# Designing a minibinder against a prefoldin hairpin

A serine flanked by glycines forms the tip of a β-hairpin in prefoldin subunit alpha from Candidatus Woesearchaeota, and a run of valines follows it. This hairpin is the site for a 75-residue minibinder. Every structure and binding effect here is inferred by computation, and none is observed.

Target sequence: MASEEEKKLELEACYRSLQQASQQLRELQKAVEILDNQLIDISSLLQALQDIKEVESGREILVPISNGIFINARLAEHDSFLVNVGSGVVVRKSLGETSELLQGRFSEVDAQRSEMLKQFEKSSATAQELEKRLQTLLGKG

Starting binder: SGPKVDMPLANGPNGKLSEVIVVNFDALTPDEQAEFAALTTDVQRAAEAAGDDEDDPALVEAKRRRRAYVERLRQ

The predicted pose of the binder on its target:
């Protein structure tokens, strides 16, 4: 009677812990996916900066307003870039400065991604240990 | 010509053309840089408190104060 009650409580605790680990794994997977998409976007932007460097000043460009509607414009001098730094403020930066900013952002996002993967590995190991413990408790029962 | 600040039109959220503040920090004195930074911090804090409310009175006033300062710098 007491031994069966203790086993039931241990099973319930193990199951709750497994549910918590499973939920954390799903959240970490979503977080990693978001960070992966950010890394892709930053890489594409770094390439775009190099591509724009080769475009002559005065070239006609299409500036999007929204949903497939454009305004004609001419590309002005573009040896520097205007970078939104938040709070409605835009600053002028060189190609080198802009690239350094984006590379720094890439490193920050990559570090966050690596940390999330490390947490994912820990939670996966915990979930695997809980599954083995659950099997042992049920197999003894 | 390198003005201290400029306010060209850019695409904003929702596809609206609106003025943005372009700052040439190299053309600002250290005192001007500090004042602009303080005004920008006020806008940021008010925006965080207002959430999605673009008409929040504190946010509107913070933006008004910064715009007034920017106009003085343009002259």
């Amino acid at each position: 009677m007491a031994s069966e009650e203790e086993k039931k409580l241990e099973l319930e605790a193990c199951y709750r812990s497994l549910q918590q680990a499973s939920q954390q794994l799903r959240e970490l997977q979503k977080a990693v996916e978001i960070l992966d998409n950010q890394l892709i976007d930053i890489s594409s932007l770094l390439q775009a900066l190099q591509d724009i460097k080769e475009v002559e000043s005065g070239r006609e460009i299409l500036v999007p307003i929204s949903n497939g509607i454009f305004i004609n414009a001419r590309l002005a001098e573009h040896d520097s870039f205007l970078v939104n730094v938040g709070s409605g403020v835009v600053v002028r930066k060189s190609l080198g400065e802009t690239s350094e900013l984006l590379q720094g952002r890439f490193s920050e996002v990559d570090a966050q991604r690596s940390e999330m993967l490390k947490q994912f590995e820990k939670s996966s190991a915990t979930a695997q240990e809980l599954e083995k413990r659950l099997q042992t408790l049920l197999g003894k029962g | 010509s390198g003005p201290k600040v400029d306010m060209p039109l850019a695409n904003g959220p929702n596809g609206k053309l609106s003025e943005v503040i372009v700052v040439n920090f190299d053309a600002l004195t250290p005192d001007e840089q500090a004042e602009f930074a303080a005004l920008t911090t006020d806008v940021q804090r008010a925006a965080e408190a207002a959430g999605d409310d673009e008409d929040d009175p504190a946010l509107v006033e913070a933006k008004r104060r910064r715009r007034a300062y920017v106009e003085r710098l343009r002259q």

At the start, binder I21 and V23, in strand 3, hydrogen-bond backbone to backbone with target V90. Binder F36 rests on target V89, while binder N11 and R66 bond to the backbone of target P64 and S87, respectively. Each candidate makes replacements in the template, the best binder so far, and is compared with it.

## The paired strands

By the model's reckoning, the variant with V22A and G51M is a stronger binder than the starting design. In strand 3, alanine 22 touches target L82 where valine touched V90, and binder V23 gains a backbone bond to target R92. Loop position 51 has no steady contact before or after. The smaller side chain may let the strands pair further, though neither replacement is tested alone. This candidate becomes the template.

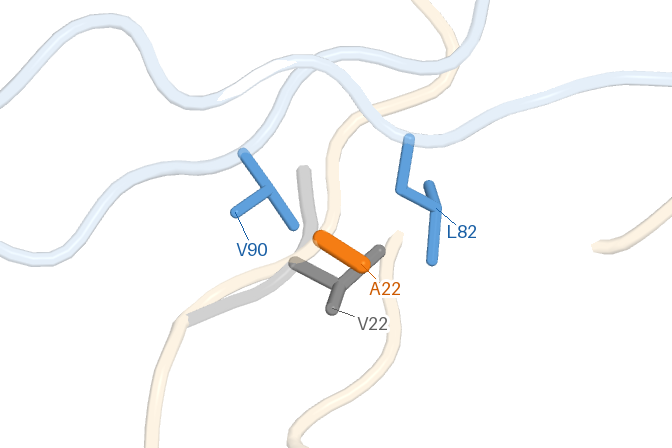
V22A beside target L82 and V90, with the old side chain gray, the new one orange and the target's residues blue. In every panel, a dashed line is a polar contact in that particular model; only those that persist from model to model count as bonds in the text.

Under V23A, the interface is predicted to weaken. The template's valine bonds through its backbone to target V90 and R92, but the variant has no reliable pose. Alanine has the same backbone groups and less preference for strands, so it may support the pairing less well. V23 stays.

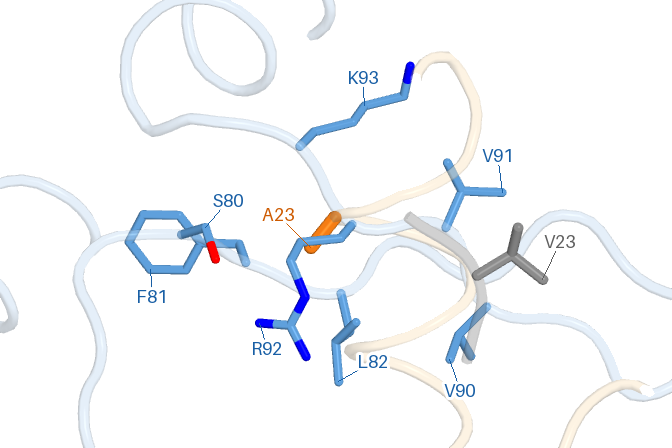
V23A laid onto the earlier design's pose, near target V90, V91 and R92.

The computed effect of V23L, F36L, T40L and R66G on binding is strongly unfavorable. They alter the pairing strand, the helix 1 residues by target V89, and the helix 2 arginine that bonds to target S87. The model cannot place this binder with confidence, so the loss cannot be traced to any one contact.

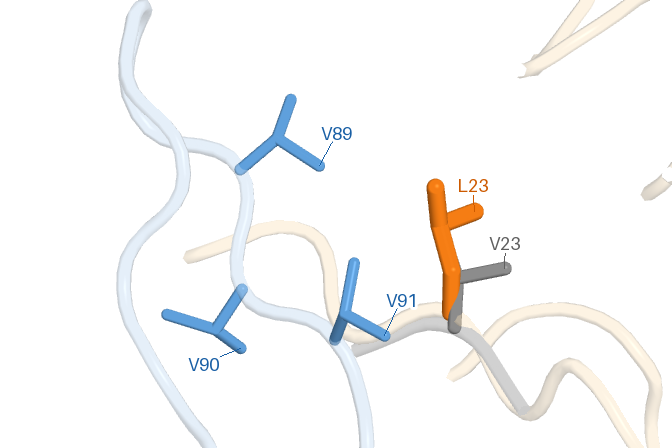
V23L with target V89, V90 and V91.

Once A22P and V23H are introduced, the modelled interaction weakens sharply. No dependable pose remains to show the former contacts with target L82, V90 and R92. Proline lacks an amide hydrogen and fits poorly within a strand, a plausible cause, although histidine may contribute.

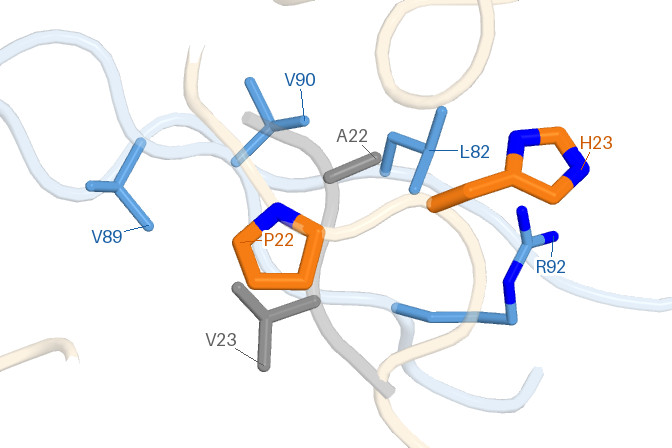
V23H and A22P laid onto the earlier design's pose, near target L82, V89, V90 and R92.

The model rates the variant with V20E and I21V a much weaker binder than the template. Binder V20, in the loop before strand 3, lies against target V90, and I21 pairs with target G88 and V90. The variant's placement is uncertain. A charge beside a hydrophobic valine could be costly, but its effect cannot be separated from shortening residue 21.

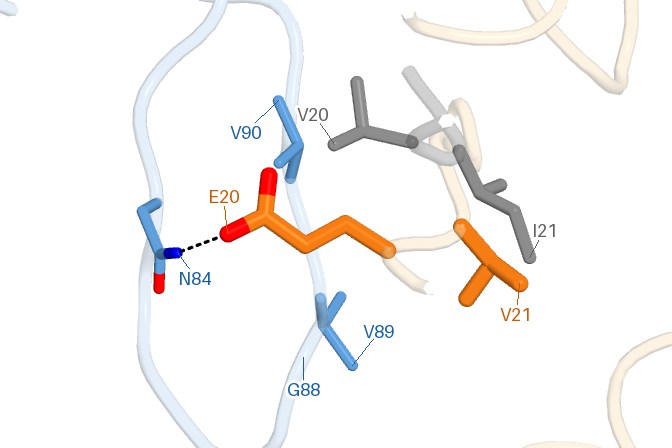
I21V and V20E with target N84, G88, V89 and V90.

## The hairpin turn and its flanks

With V20F, A22E, E48R and R66M, the interface is expected to become stronger. Binder F20 covers target G88 as well as V90. E22 lies across target L82 and V90 and forms a salt bridge with R92. In helix 1, position 48 goes from no steady contact to a salt bridge with target E108. M66 trades the bond to target S87 for packing against V85, G86 and V89.

The pose shifts, bringing binder F36, T40 and M51 against target V91, V85 and A31, respectively. Binder V23 loses its bond to target R92, and F25 its packing on target V91. Complementary charges and wider hydrophobic coverage probably outweigh those losses. All four replacements enter the template.

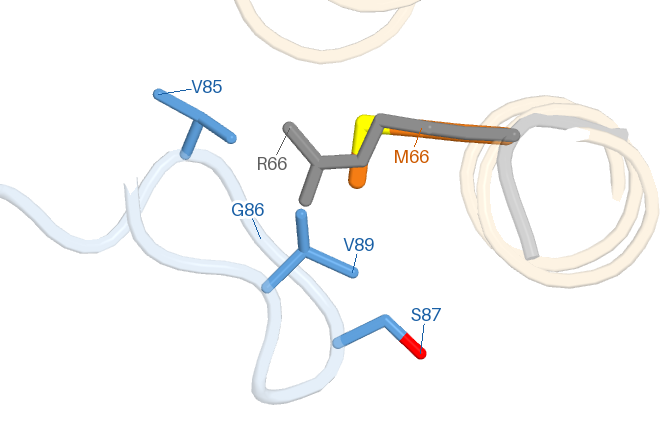
R66M near target V85, G86, S87 and V89, with the old binder laid onto the new pose.

For N11Q with E22D, the predicted effect on binding is very unfavorable. In strand 1, glutamine keeps the bond to the backbone of target P64 and adds one to I65. Aspartate still touches target V90 but loses L82 and the R92 salt bridge, and binder F20 slips off V90. The shorter acid seems to lack the necessary reach, though glutamine is not cleared of a role.

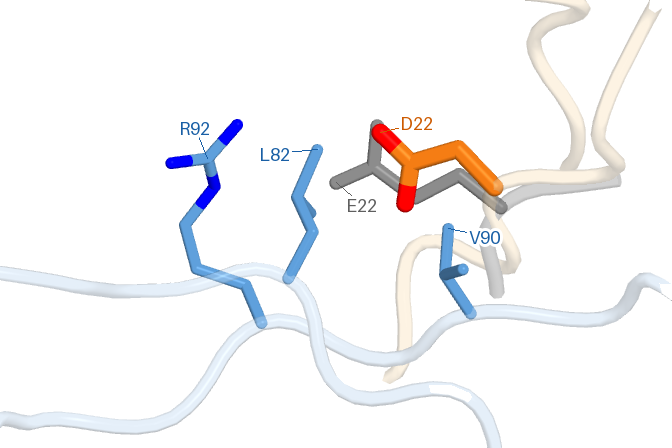
E22D with target L82, V90 and R92.

After V23I, V43A, R67Q and V70A, the computed interaction weakens. Binder I23 keeps the strand pairing and adds contact with target V89. Position 43, in helix 1, only grazes the hairpin either way. In helix 2, Q67 retains arginine's bond to the backbone of target S87, but A70 leaves target V89, and M66 loses target V85 and G86. Looser helix packing may explain the decline.

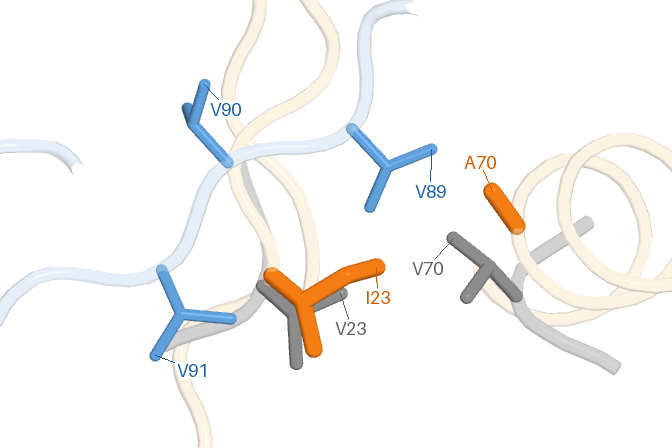
V23I and V70A with target V89, V90 and V91.

By the model's estimate, the I21Y variant is about as good a binder as the template. Tyrosine preserves the backbone bonds to target G88 and V90 and adds packing on V89. Elsewhere, binder K63 gains a bond to target S87, while R48 and M66 lose some packing. Gains and losses may cancel, and the template keeps I21.

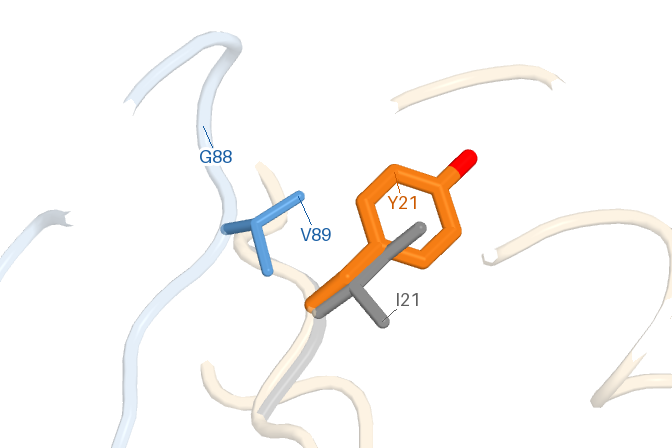
I21Y with target G88 and V89.

Under F36G and R67Y, the interface is predicted to become much weaker. Binder Y67 still bonds to target S87 and also leans on it. Glycine at 36, however, gives up the ring's contact with target V89 and V91, and binder M66 and D52 lose packing too. Removing a large hydrophobic group, while making helix 1 more flexible, is the likelier cause.

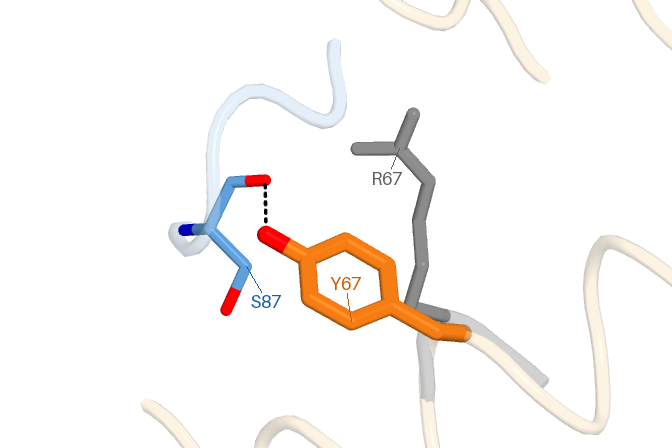
R67Y near target S87, with the old binder laid onto the new pose.

Together, T40K, R48K, K63L and R67T have a strongly unfavorable computed effect. In the template, binder T40 meets target V85, R48 pairs with target E108, and K63 and R67 in helix 2 hold target S87. The variant yields no trustworthy pose. Lysine at 40 might be repelled by target K93, but this is conjecture.

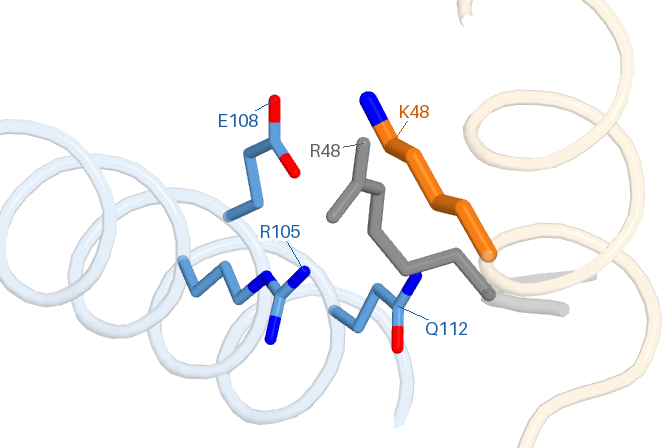
R48K with target R105, E108 and Q112.

Once E22Y, M51R, K63R and R67K are in place, the predicted interaction weakens. Tyrosine spreads over target L82, V90 and V91 but cannot form the R92 salt bridge. Binder M51 lies on target A31, I34 and L35, a nonpolar helical patch where arginine finds no steady contact. Binder R63 and K67 both touch target S87, though K67 lacks the backbone bond. Any of these losses could matter.

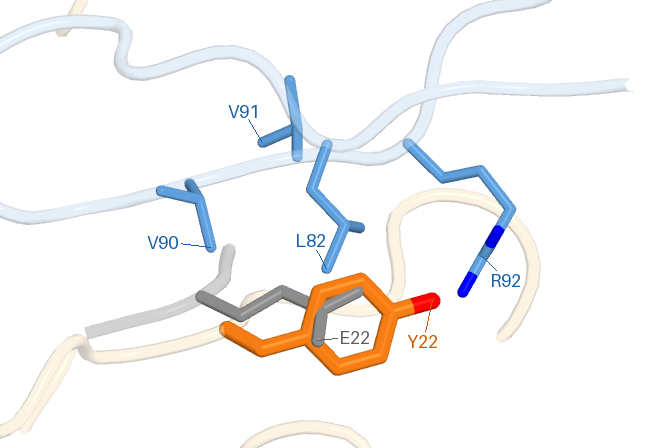
E22Y with target L82, V90, V91 and R92.

## The neighboring strands and charged rim

The model judges the N11F variant a stronger binder than the template. Position 11 gives up its hydrogen bond to target P64 and sets a ring against target I65 and I71. This is the only replacement, so the gain belongs to it, presumably because burying these isoleucines is worth more than the polar bond. F11 joins the template.

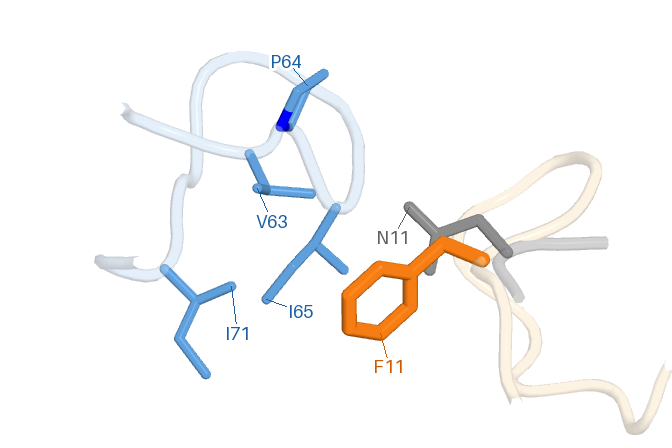
N11F with target V63, P64, I65 and I71.

With E22I, the modelled interface becomes far weaker. Isoleucine keeps contact with target L82 and V90, but the R92 salt bridge disappears. Binder F20 also loses target V90, and M51 loses target A31 and I34. This single change suggests that glutamate helps hold the present pose in a way that hydrophobic contact alone cannot.

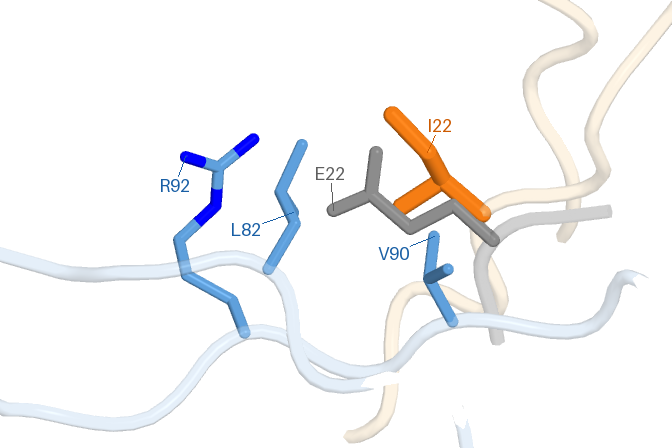
E22I with target L82, V90 and R92.

The predicted effect of I21Y, T40E, K63E and V70A is favorable. Binder Y21 again adds packing on target V89. E40 keeps threonine's contact with target V85 and gains a salt bridge to K93. E63 settles against target S87, which lysine only brushes in the template, and A70 still reaches target V89, while M66 loses target G86. Since I21Y alone changes little, the new charge pair is an appealing but unproven explanation. All four are carried forward.

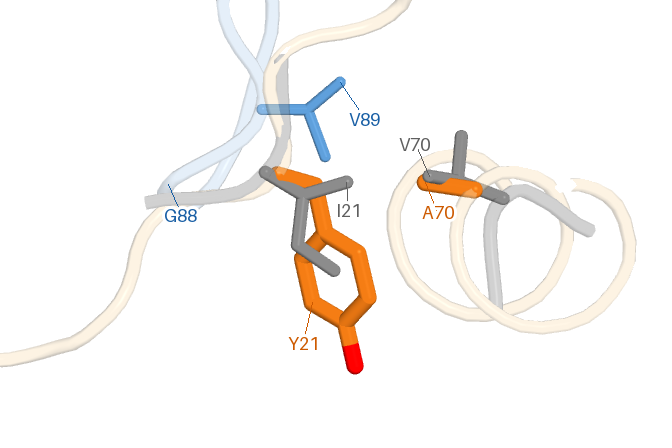
I21Y and V70A with target G88 and V89.

When F20H, E22K, F25S and E40L are introduced, the computed interaction weakens greatly. Binder H20 keeps target G88 but loses V90. K22 places a positive charge beside target R92, and L40 retains target V85 without the K93 salt bridge. Loop position 25 hardly meets target V91 in either form. Lost charge pairing and new repulsion probably account for much of the drop, and the template stands.

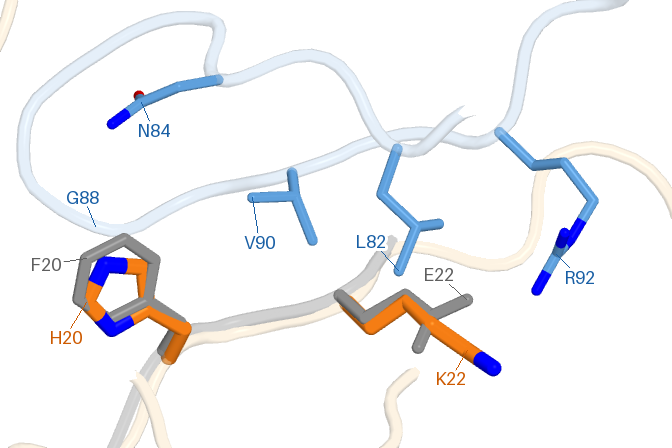
E22K and F20H with target L82, N84, G88, V90 and R92.

## What the site asks of a binder

The best design overall is the template that results from I21Y, T40E, K63E and V70A. It is predicted to bind far better than the starting design, with a confidently modelled interface.

Final binder: SGPKVDMPLAFGPNGKLSEFYEVNFDALTPDEQAEFAALETDVQRAARAAMDDEDDPALVEAERRMRAYAERLRQ

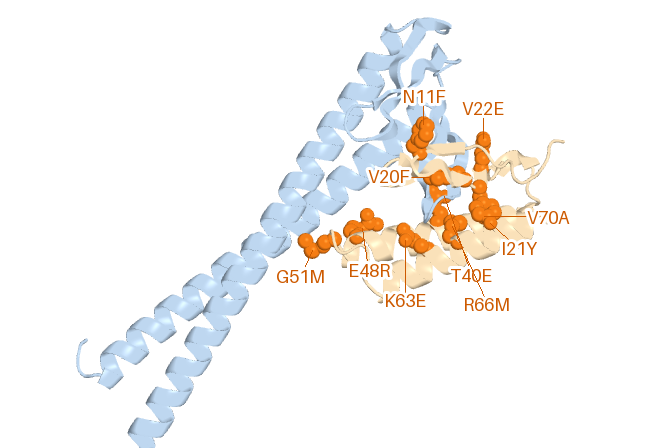
The whole final complex, with the target pale blue, the binder pale orange and side chains that differ from the start as orange spheres.

The predictions favor a binder strand whose positions 21 and 23 pair with the backbone at target G88 and V90. Position 21 accepts isoleucine or tyrosine, while valine is the safest choice at 23. Around this pairing they favor hydrophobic side chains: binder F11 on target V63, I65 and I71, F20 on G88 and V90, F36 and M66 over the hairpin valines, and M51 on A31, I34 and L35. At the turn, binder E63 rests on target S87 and R67 bonds to its backbone.

At the rim, the favored designs pair binder E22 with target R92, E40 with K93, and R48 with E108, although R48 also sits near the like charge of target R105. Single replacements support F11, E22 and V23 most directly, and the other preferences rest on combined changes. The predictions argue against removing or shortening the acid at 22, putting proline or alanine in place of the strand's E22 or V23, respectively, stripping the ring from 36, and placing charges on the hydrophobic patches or positive ones beside target R92.